User: A tyrosine on my target, the DNA sulfur modification protein DndE, hydrogen-bonds to the backbone of a 64-residue helical minibinder.

Target: MFNTIKTSKENKERVVQLTRKLNLGAENVIARIAFAYSLGNEHKVNLSEVHDSQGKEYTYKVLFGDYGDFYMAILCVHYNIHISDKDLARYVKMHIDDGLEMIEKEFKNFSGSGIDFLTQRIEGGLT

Starting binder: MKKIIEILKKVENSEKPDKTAVEAVRESIGDEELFGIALALALVADNAEKVRKIREAVEELANS

A model of the two together, with the target as the first chain:
């Protein structure tokens, strides 16, 4: 398993602001939410579109606690890849960066709490 | 991991898997790790087949 990933420089600031605004936990929890938020779409990142890694460093354990296999299962199903994929850490980094950007853009226009925002997103995906 | 697999099976077998996942989010408030898991499942659980694939992948990883 990968040891660490780093977010982009811009997302270092973004996660600090979102941690305060969402009020759903510490920065590692916000990064974890961003990861899932990004994967909740059918969007697949393009690995050739390299983003900087000058942001915040997170260990695998800090990101996912004792349940990393669950979060990796989501990622592997999303891409139809095996857990041994060489690009696993890059997918994780890029989806965290993507999720932080998405949440910032969408939450800016939302009137309500962080939990209300996430609840409407979940229910908005219902059929 | 057994608790996570139990939640996944409950959602997989539900007539309304996204509603069941949202209920799990509400019930996990106060448990930071379980809250993260339930929320991630709710965000990605758009159909029962995806939930099943995630459960099977979790079971495979847990058994390796």
């Amino acid at each position: 398993m990968f040891n660490t990933i780093k977010t982009s420089k811009e997302n270092k600031e973004r996660v600090v602001q979102l941690t305060r605004k969402l009020n759903l936990g510490a920065e590692n929890v916000i990064a974890r939410i961003a990861f899932a938020y990004s994967l909740g779409n059918e969007h697949k990142v393009n690995l050739s579109e390299v983003h900087d890694s000058q942001g915040k460093e997170y260990t695998y354990k800090v990101l996912f606690g004792d349940y990393g296999d669950f979060y990796m299962a989501i990622l592997c199903v999303h891409y139809n890849i095996h857990i041994s994929d060489k690009d696993l850490a890059r997918y994780v980094k890029m989806h965290i960066d993507d999720g932080l950007e998405m949440i910032e853009k969408e939450f800016k226009n939302f009137s309500g709490s962080g939990i209300d925002f996430l609840t409407q997103r979940i229910e908005g995906g219902l059929t | 991991m057994k608790k996570i697999i139990e939640i996944l099976k409950k959602v997989e077998n539900s007539e309304k898997p996204d509603k069941t996942a949202v209920e799990a989010v509400r019930e996990s408030i106060g448990d930071e790790e379980l809250f993260g898991i339930a929320l991630a499942l709710a965000l990605v659980a758009d159909n029962a087949e995806k939930v099943r694939k995630i459960r099977e992948a979790v079971e495979e990883l847990a058994n390796s």

How is each edit judged?

Reply: Each step edits the running best and is compared with it. All structures and effects come from computation, not from experiment.

User: Binder L61, in helix 4, rests against target D69, A73 and I83. Does L61D make this a better binder?

Reply: No, it is predicted to make a worse one. The aspartate loses that packing and sits near target D69, so charge repulsion probably adds to the cost. Leucine stays.

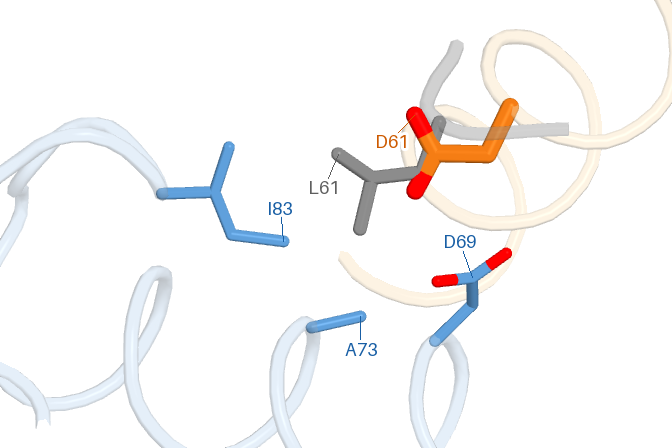
L61D near target D69, A73 and I83, with the old side chain gray, the new one orange and target residues blue. These views use one predicted model apiece and draw its polar contacts as dashes; the discussion ignores those that don't recur across predictions.

User: Binder V44, in helix 3, touches target L39 and I74. Claim: the V44L variant and the running best bind about equally. True or false?

Reply: True, as modelled. Leucine keeps target I74 and trades L39 for G40, apparently an even exchange. Valine stays.

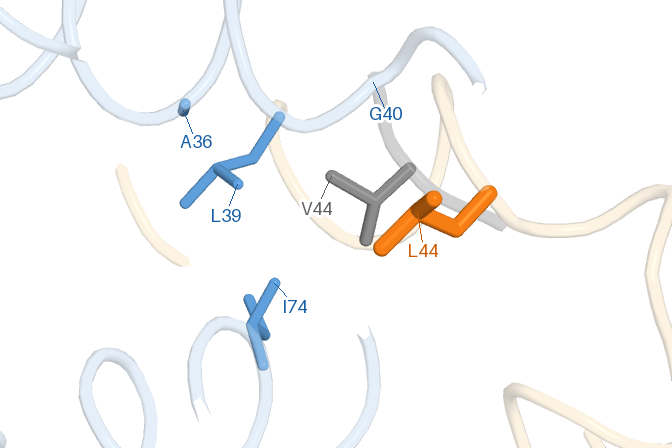
V44L among target A36, L39, G40 and I74.

User: I'm thinking about F35V with K50R. Binder F35 lies against target I115, while K50 only grazes target L39 and V77. Worth it?

Reply: Not for binding; no change is expected. Arginine hydrogen-bonds to target H78 and the L39 backbone, but valine merely brushes target L24, and binder G36 loses its backbone bond to target Y71. Gains and losses may cancel, and neither edit is kept.

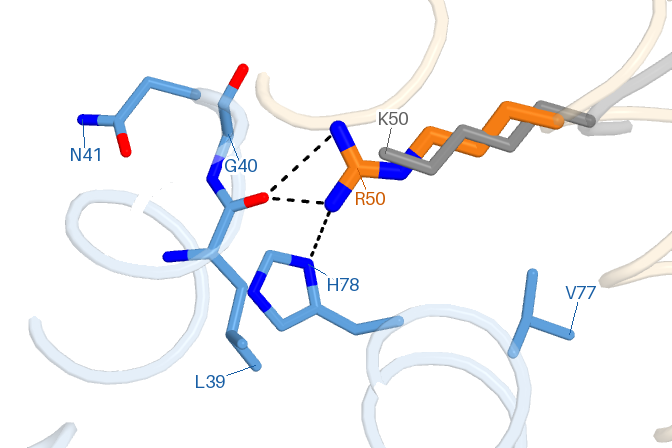
K50R near target L39, V77 and H78.

User: Binder D18, in helix 2, touches target L126, and binder V58, in helix 4, touches target F70. Is binding preserved with D18K and V58A?

Reply: Preserved and improved, the predictions say, so this becomes the running best. Lysine still meets target L126, alanine skims target D69, F70 and A73, and binder L61 gains target M72. Removing a negative charge from the helix facing target E123 might help, but neither edit can be credited alone.

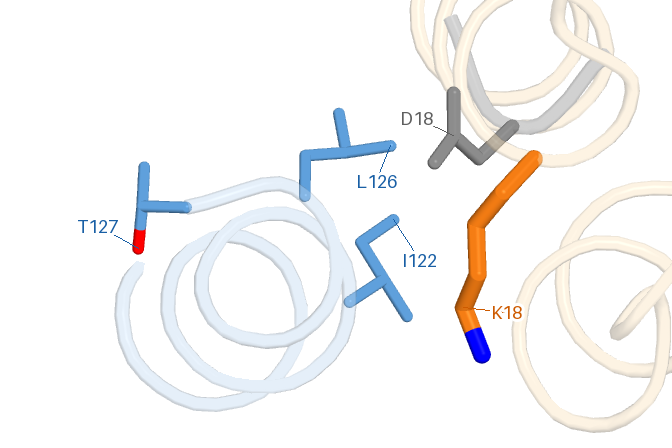
D18K beside target I122, L126 and T127.

User: Binder E32 contacts target V29, and binder I54 contacts target I74 and V77. Do E32R and I54L make a better binder?

Reply: No, it is predicted to be no different. The arginine hardly reaches target V29, while leucine settles against target F70, A73 and I74, plausibly exchanging one hydrophobic fit for another. Both are dropped.

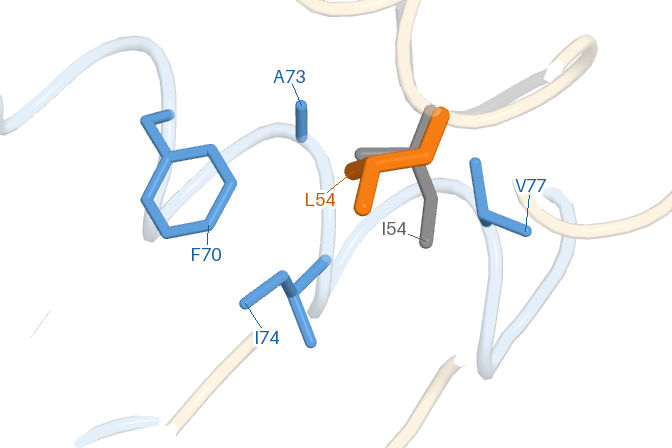
I54L among target F70, A73, I74 and V77.

User: Binder V22, in helix 2, meets target I122, E123 and L126. Claim: V22L leaves binding about equal. True or false?

Reply: False; the variant is predicted to bind better. Leucine keeps target I122 and E123 and reaches T119 in place of L126. The longer hydrophobic side chain probably fits this target helix more closely. V22L joins the running best.

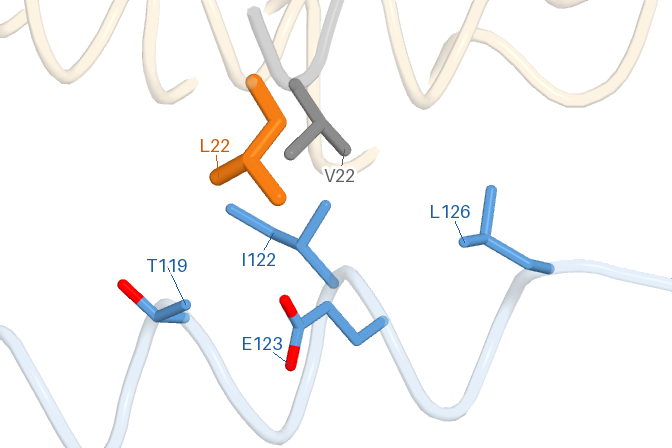
V22L beside target T119, I122, E123 and L126.

User: I'm considering E33A with A40K, both in helix 3. Binder E33 forms a salt bridge with target R32 and touches Y67; binder A40 sits against target F70 and Y71. Worth it?

Reply: Probably not; binding is predicted to fall steeply. Neither new residue holds a lasting contact, and the bond from binder G36 to target Y71 disappears. A long, charged lysine likely cannot fit against those rings, though losing the salt bridge may also matter. Neither carries forward.

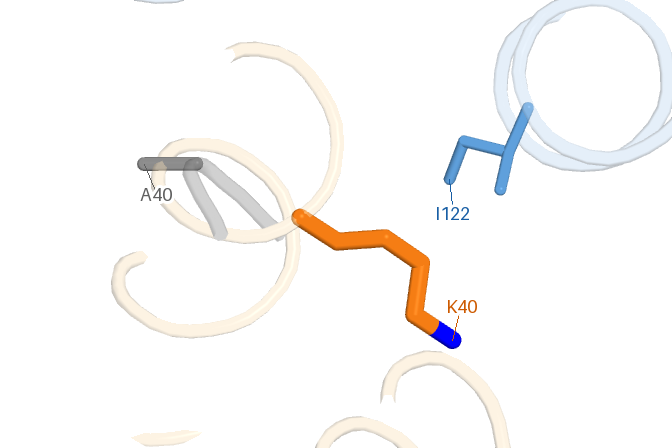
A40K with target I122, the old binder overlaid on the new pose.

User: Binder L8, in helix 1, leans on target F70. Is binding preserved in the L8I variant?

Reply: Yes, essentially preserved in the prediction. Isoleucine meets the same ring, presumably because it matches leucine in size and hydrophobicity. The running best keeps leucine.

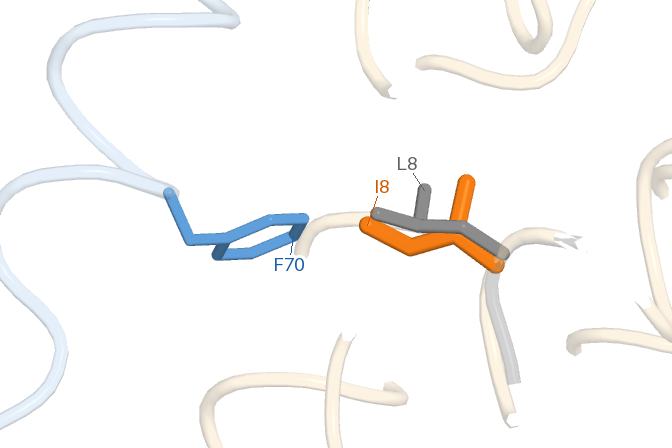
L8I beside target F70.

User: Binder I37, in helix 3, touches target Y67, F70 and Y71, with a backbone hydrogen bond to Y71. Does I37A make a better binder?

Reply: Yes, it is predicted to. Alanine retains that bond and the contacts with target Y67 and F70. Binder E32 and E33 gain hydrogen bonds to the backbones of target A26 and D66, respectively. Less bulk may let the helix seat better against the aromatic rings. I37A is kept.

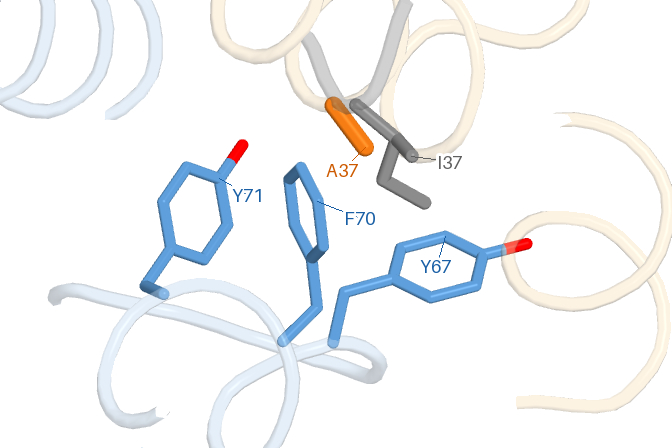
I37A among target Y67, F70 and Y71.

User: Binder L34 touches target Y67, and binder A42 touches target I122. Claim: L34Y with A42W binds about as well as the running best. True or false?

Reply: False; predicted binding is far worse. Tyrosine still meets target Y67, and tryptophan spreads over target L118, T119 and I122, but binder L22 loses target I122 and E123. The big ring may push helix 2 aside, although the two edits' effects can't be separated. Both are discarded.

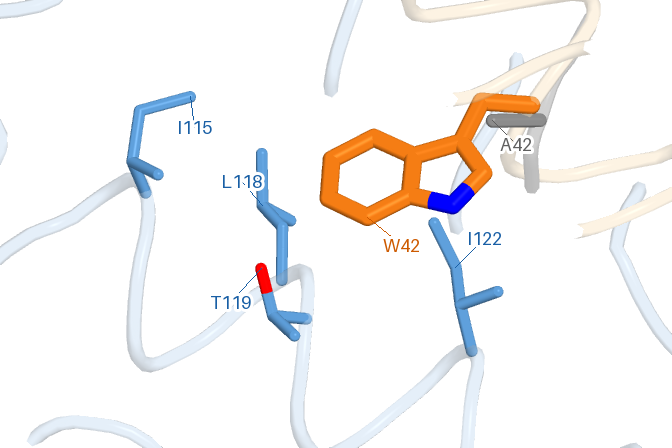
A42W near target I115, L118, T119 and I122.

User: Binder V44 now contacts target A36, L39 and I74. Is V44K worth making?

Reply: Not for binding, which is expected to hold level. Lysine lies along target G40 and I74 and hydrogen-bonds to target H78 and the L39 backbone, while binder E33 loses its salt bridge. Lysine's carbon chain may stand in for valine as its charged tip reaches polar partners. Valine remains.

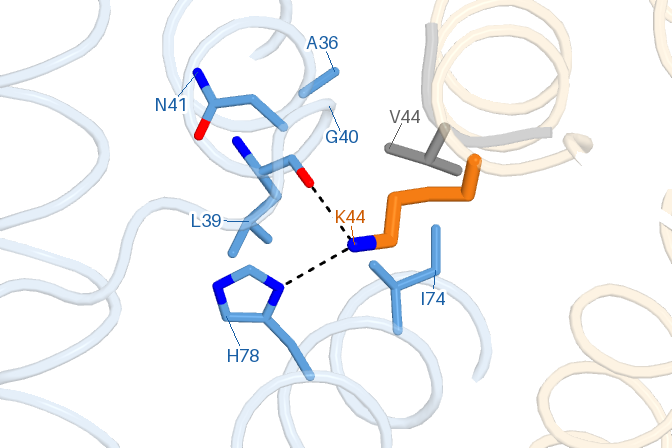
V44K near target L39, G40, I74 and H78.

User: Binder K3 scarcely reaches target Y67, and binder K18 rests on target I122 and L126. Is binding preserved with K3R and K18A?

Reply: Yes, computed binding is essentially preserved. Arginine is equally peripheral, and alanine keeps target I122, suggesting that binder position 18 needs no positive charge. Neither edit is adopted.

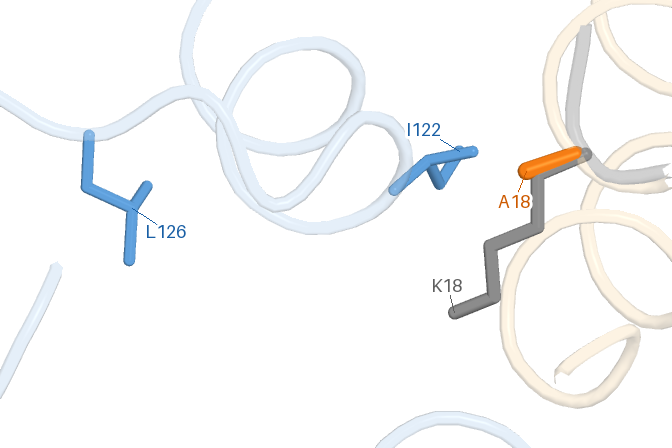
K18A beside target I122 and L126.

User: Binder E32 touches target V29 and hydrogen-bonds to the target A26 backbone. Does E32S improve the binder?

Reply: No, the prediction is no different. Serine makes no stable contact, so glutamate's interactions probably contribute little, perhaps because water competes for the hydrogen bond. Glutamate stays.

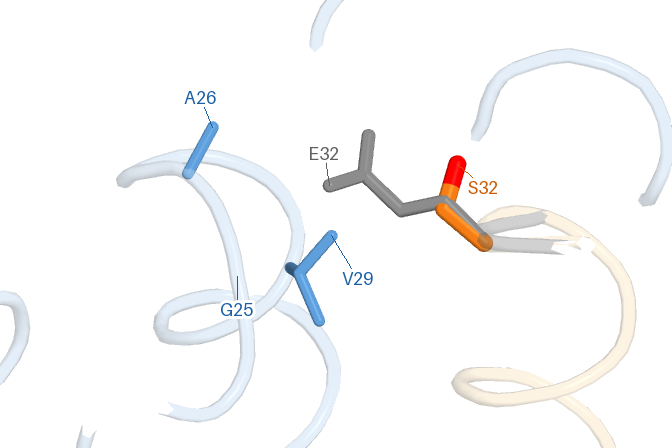
E32S near target G25, A26 and V29.

User: Binder A40 sits on target Y71, and binder I54 on target F70, I74 and V77. Claim: A40I with I54L leaves binding about equal. True or false?

Reply: False; the variant is modelled to bind far worse. The new isoleucine touches target R32, A36 and Y71, the leucine loses target F70, and binder E32 and E33 lose their bonds to the target backbone. I54L appears tolerable in its earlier pairing, so crowding at binder position 40 is the likelier cause. Neither is kept.

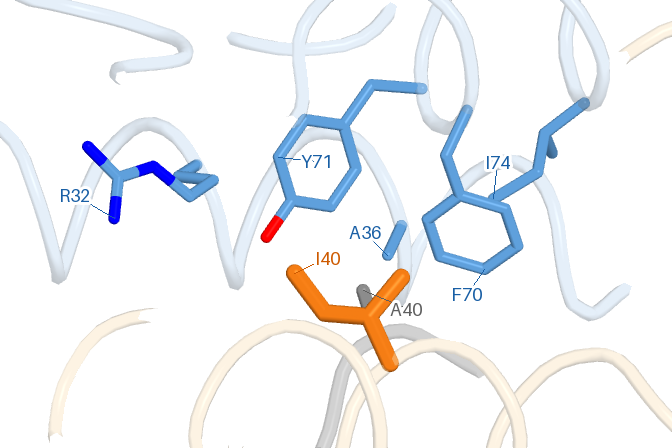
A40I among target R32, A36, F70, Y71 and I74.

User: I'm thinking about K18S with G36Q. Binder K18 touches target I122 and L126, and binder G36 bonds through its backbone to target Y71. Worth it?

Reply: Not for binding; no change is predicted. Serine keeps target L126, while glutamine keeps the backbone bond and adds target V29. Binder E32 and E33 lose contacts, possibly offsetting that gain. The running best stands.

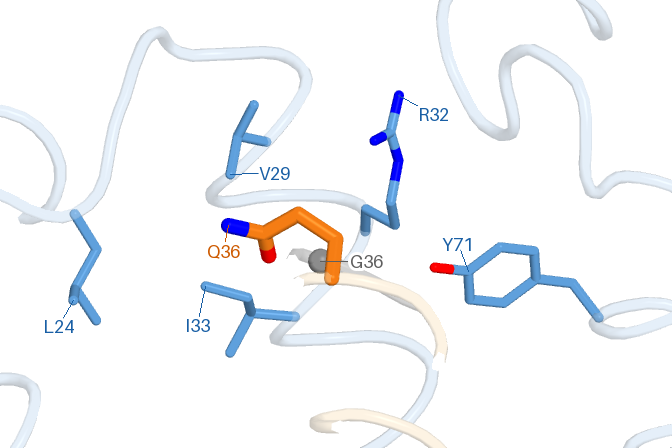
G36Q near target V29, R32, I33 and Y71.

User: Binder A57, in helix 4, touches target A73. Is binding preserved with A57L?

Reply: Yes, it is expected to hold. Leucine adds target C76, while binder L61 loses target M72. There seems to be room here but little reward for filling it, and alanine stays.

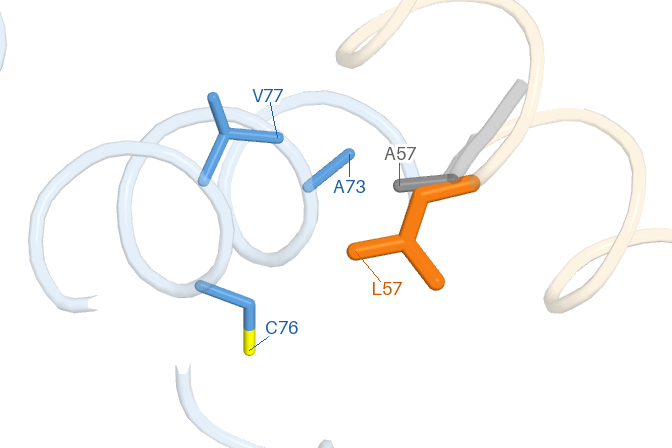
A57L beside target A73, C76 and V77.

User: Binder L8 still leans on target F70. Does L8F make a better binder?

Reply: No, a far worse one by prediction. Phenylalanine touches target F70, but binder I4 loses that ring and binder E32 loses its bond to target A26. Extra bulk may disturb helix 1, though the contacts don't fully explain so large a fall. Leucine stays.

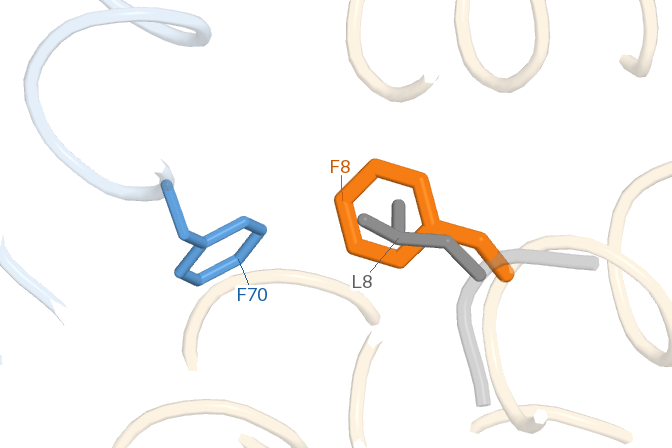
L8F beside target F70.

User: Back to binder A57, against target A73. Claim: the A57T variant and the running best bind about equally. True or false?

Reply: True, according to the prediction. Threonine keeps the same contact, again suggesting a tolerant position. The edit is not carried forward.

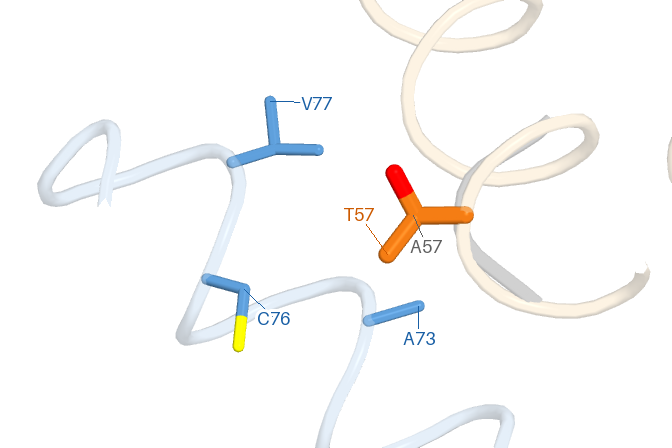
A57T beside target A73, C76 and V77.

User: Which design is best overall?

Reply: The one carrying D18K, V22L, I37A and V58A. It is predicted to bind far better than the start, with a confidently modelled interface.

Final binder: MKKIIEILKKVENSEKPKKTALEAVRESIGDEELFGAALALALVADNAEKVRKIREAAEELANS

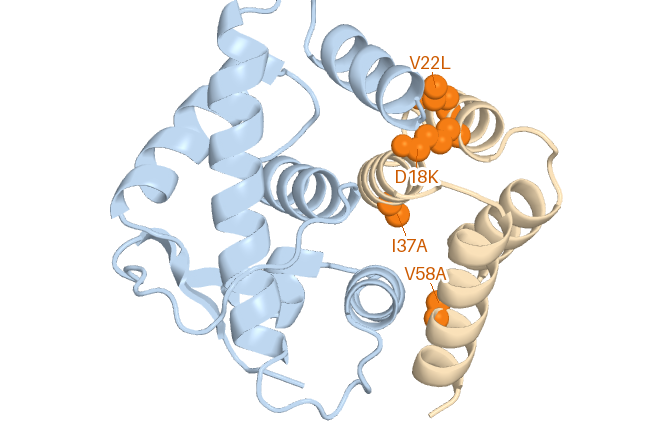
The final complex, with the target pale blue, the binder pale orange and side chains that differ from the start as orange spheres.

User: What does this target want from a binder?

Reply: The predictions favor a helix 3 that lies close against target Y67, F70 and Y71, with alanines at binder positions 37 and 40 and backbone hydrogen bonds from positions 36 and 37 to target Y71.

Around that center, they favor medium-sized aliphatic side chains: binder L8 on target F70, binder L22 and L43 on target I122, binder I54 on target I74 and V77, and binder L61 on target M72 and I83. Binder positions 32, 44 and 57 accept varied side chains, as does 18 in paired edits, and extra hydrogen bonds toward target H78 bring no predicted gain.

They disfavor aspartate at binder position 61, beside target D69, and phenylalanine at binder position 8. Larger residues at binder position 40 and tryptophan at 42 also look best avoided, although that evidence comes only from paired edits.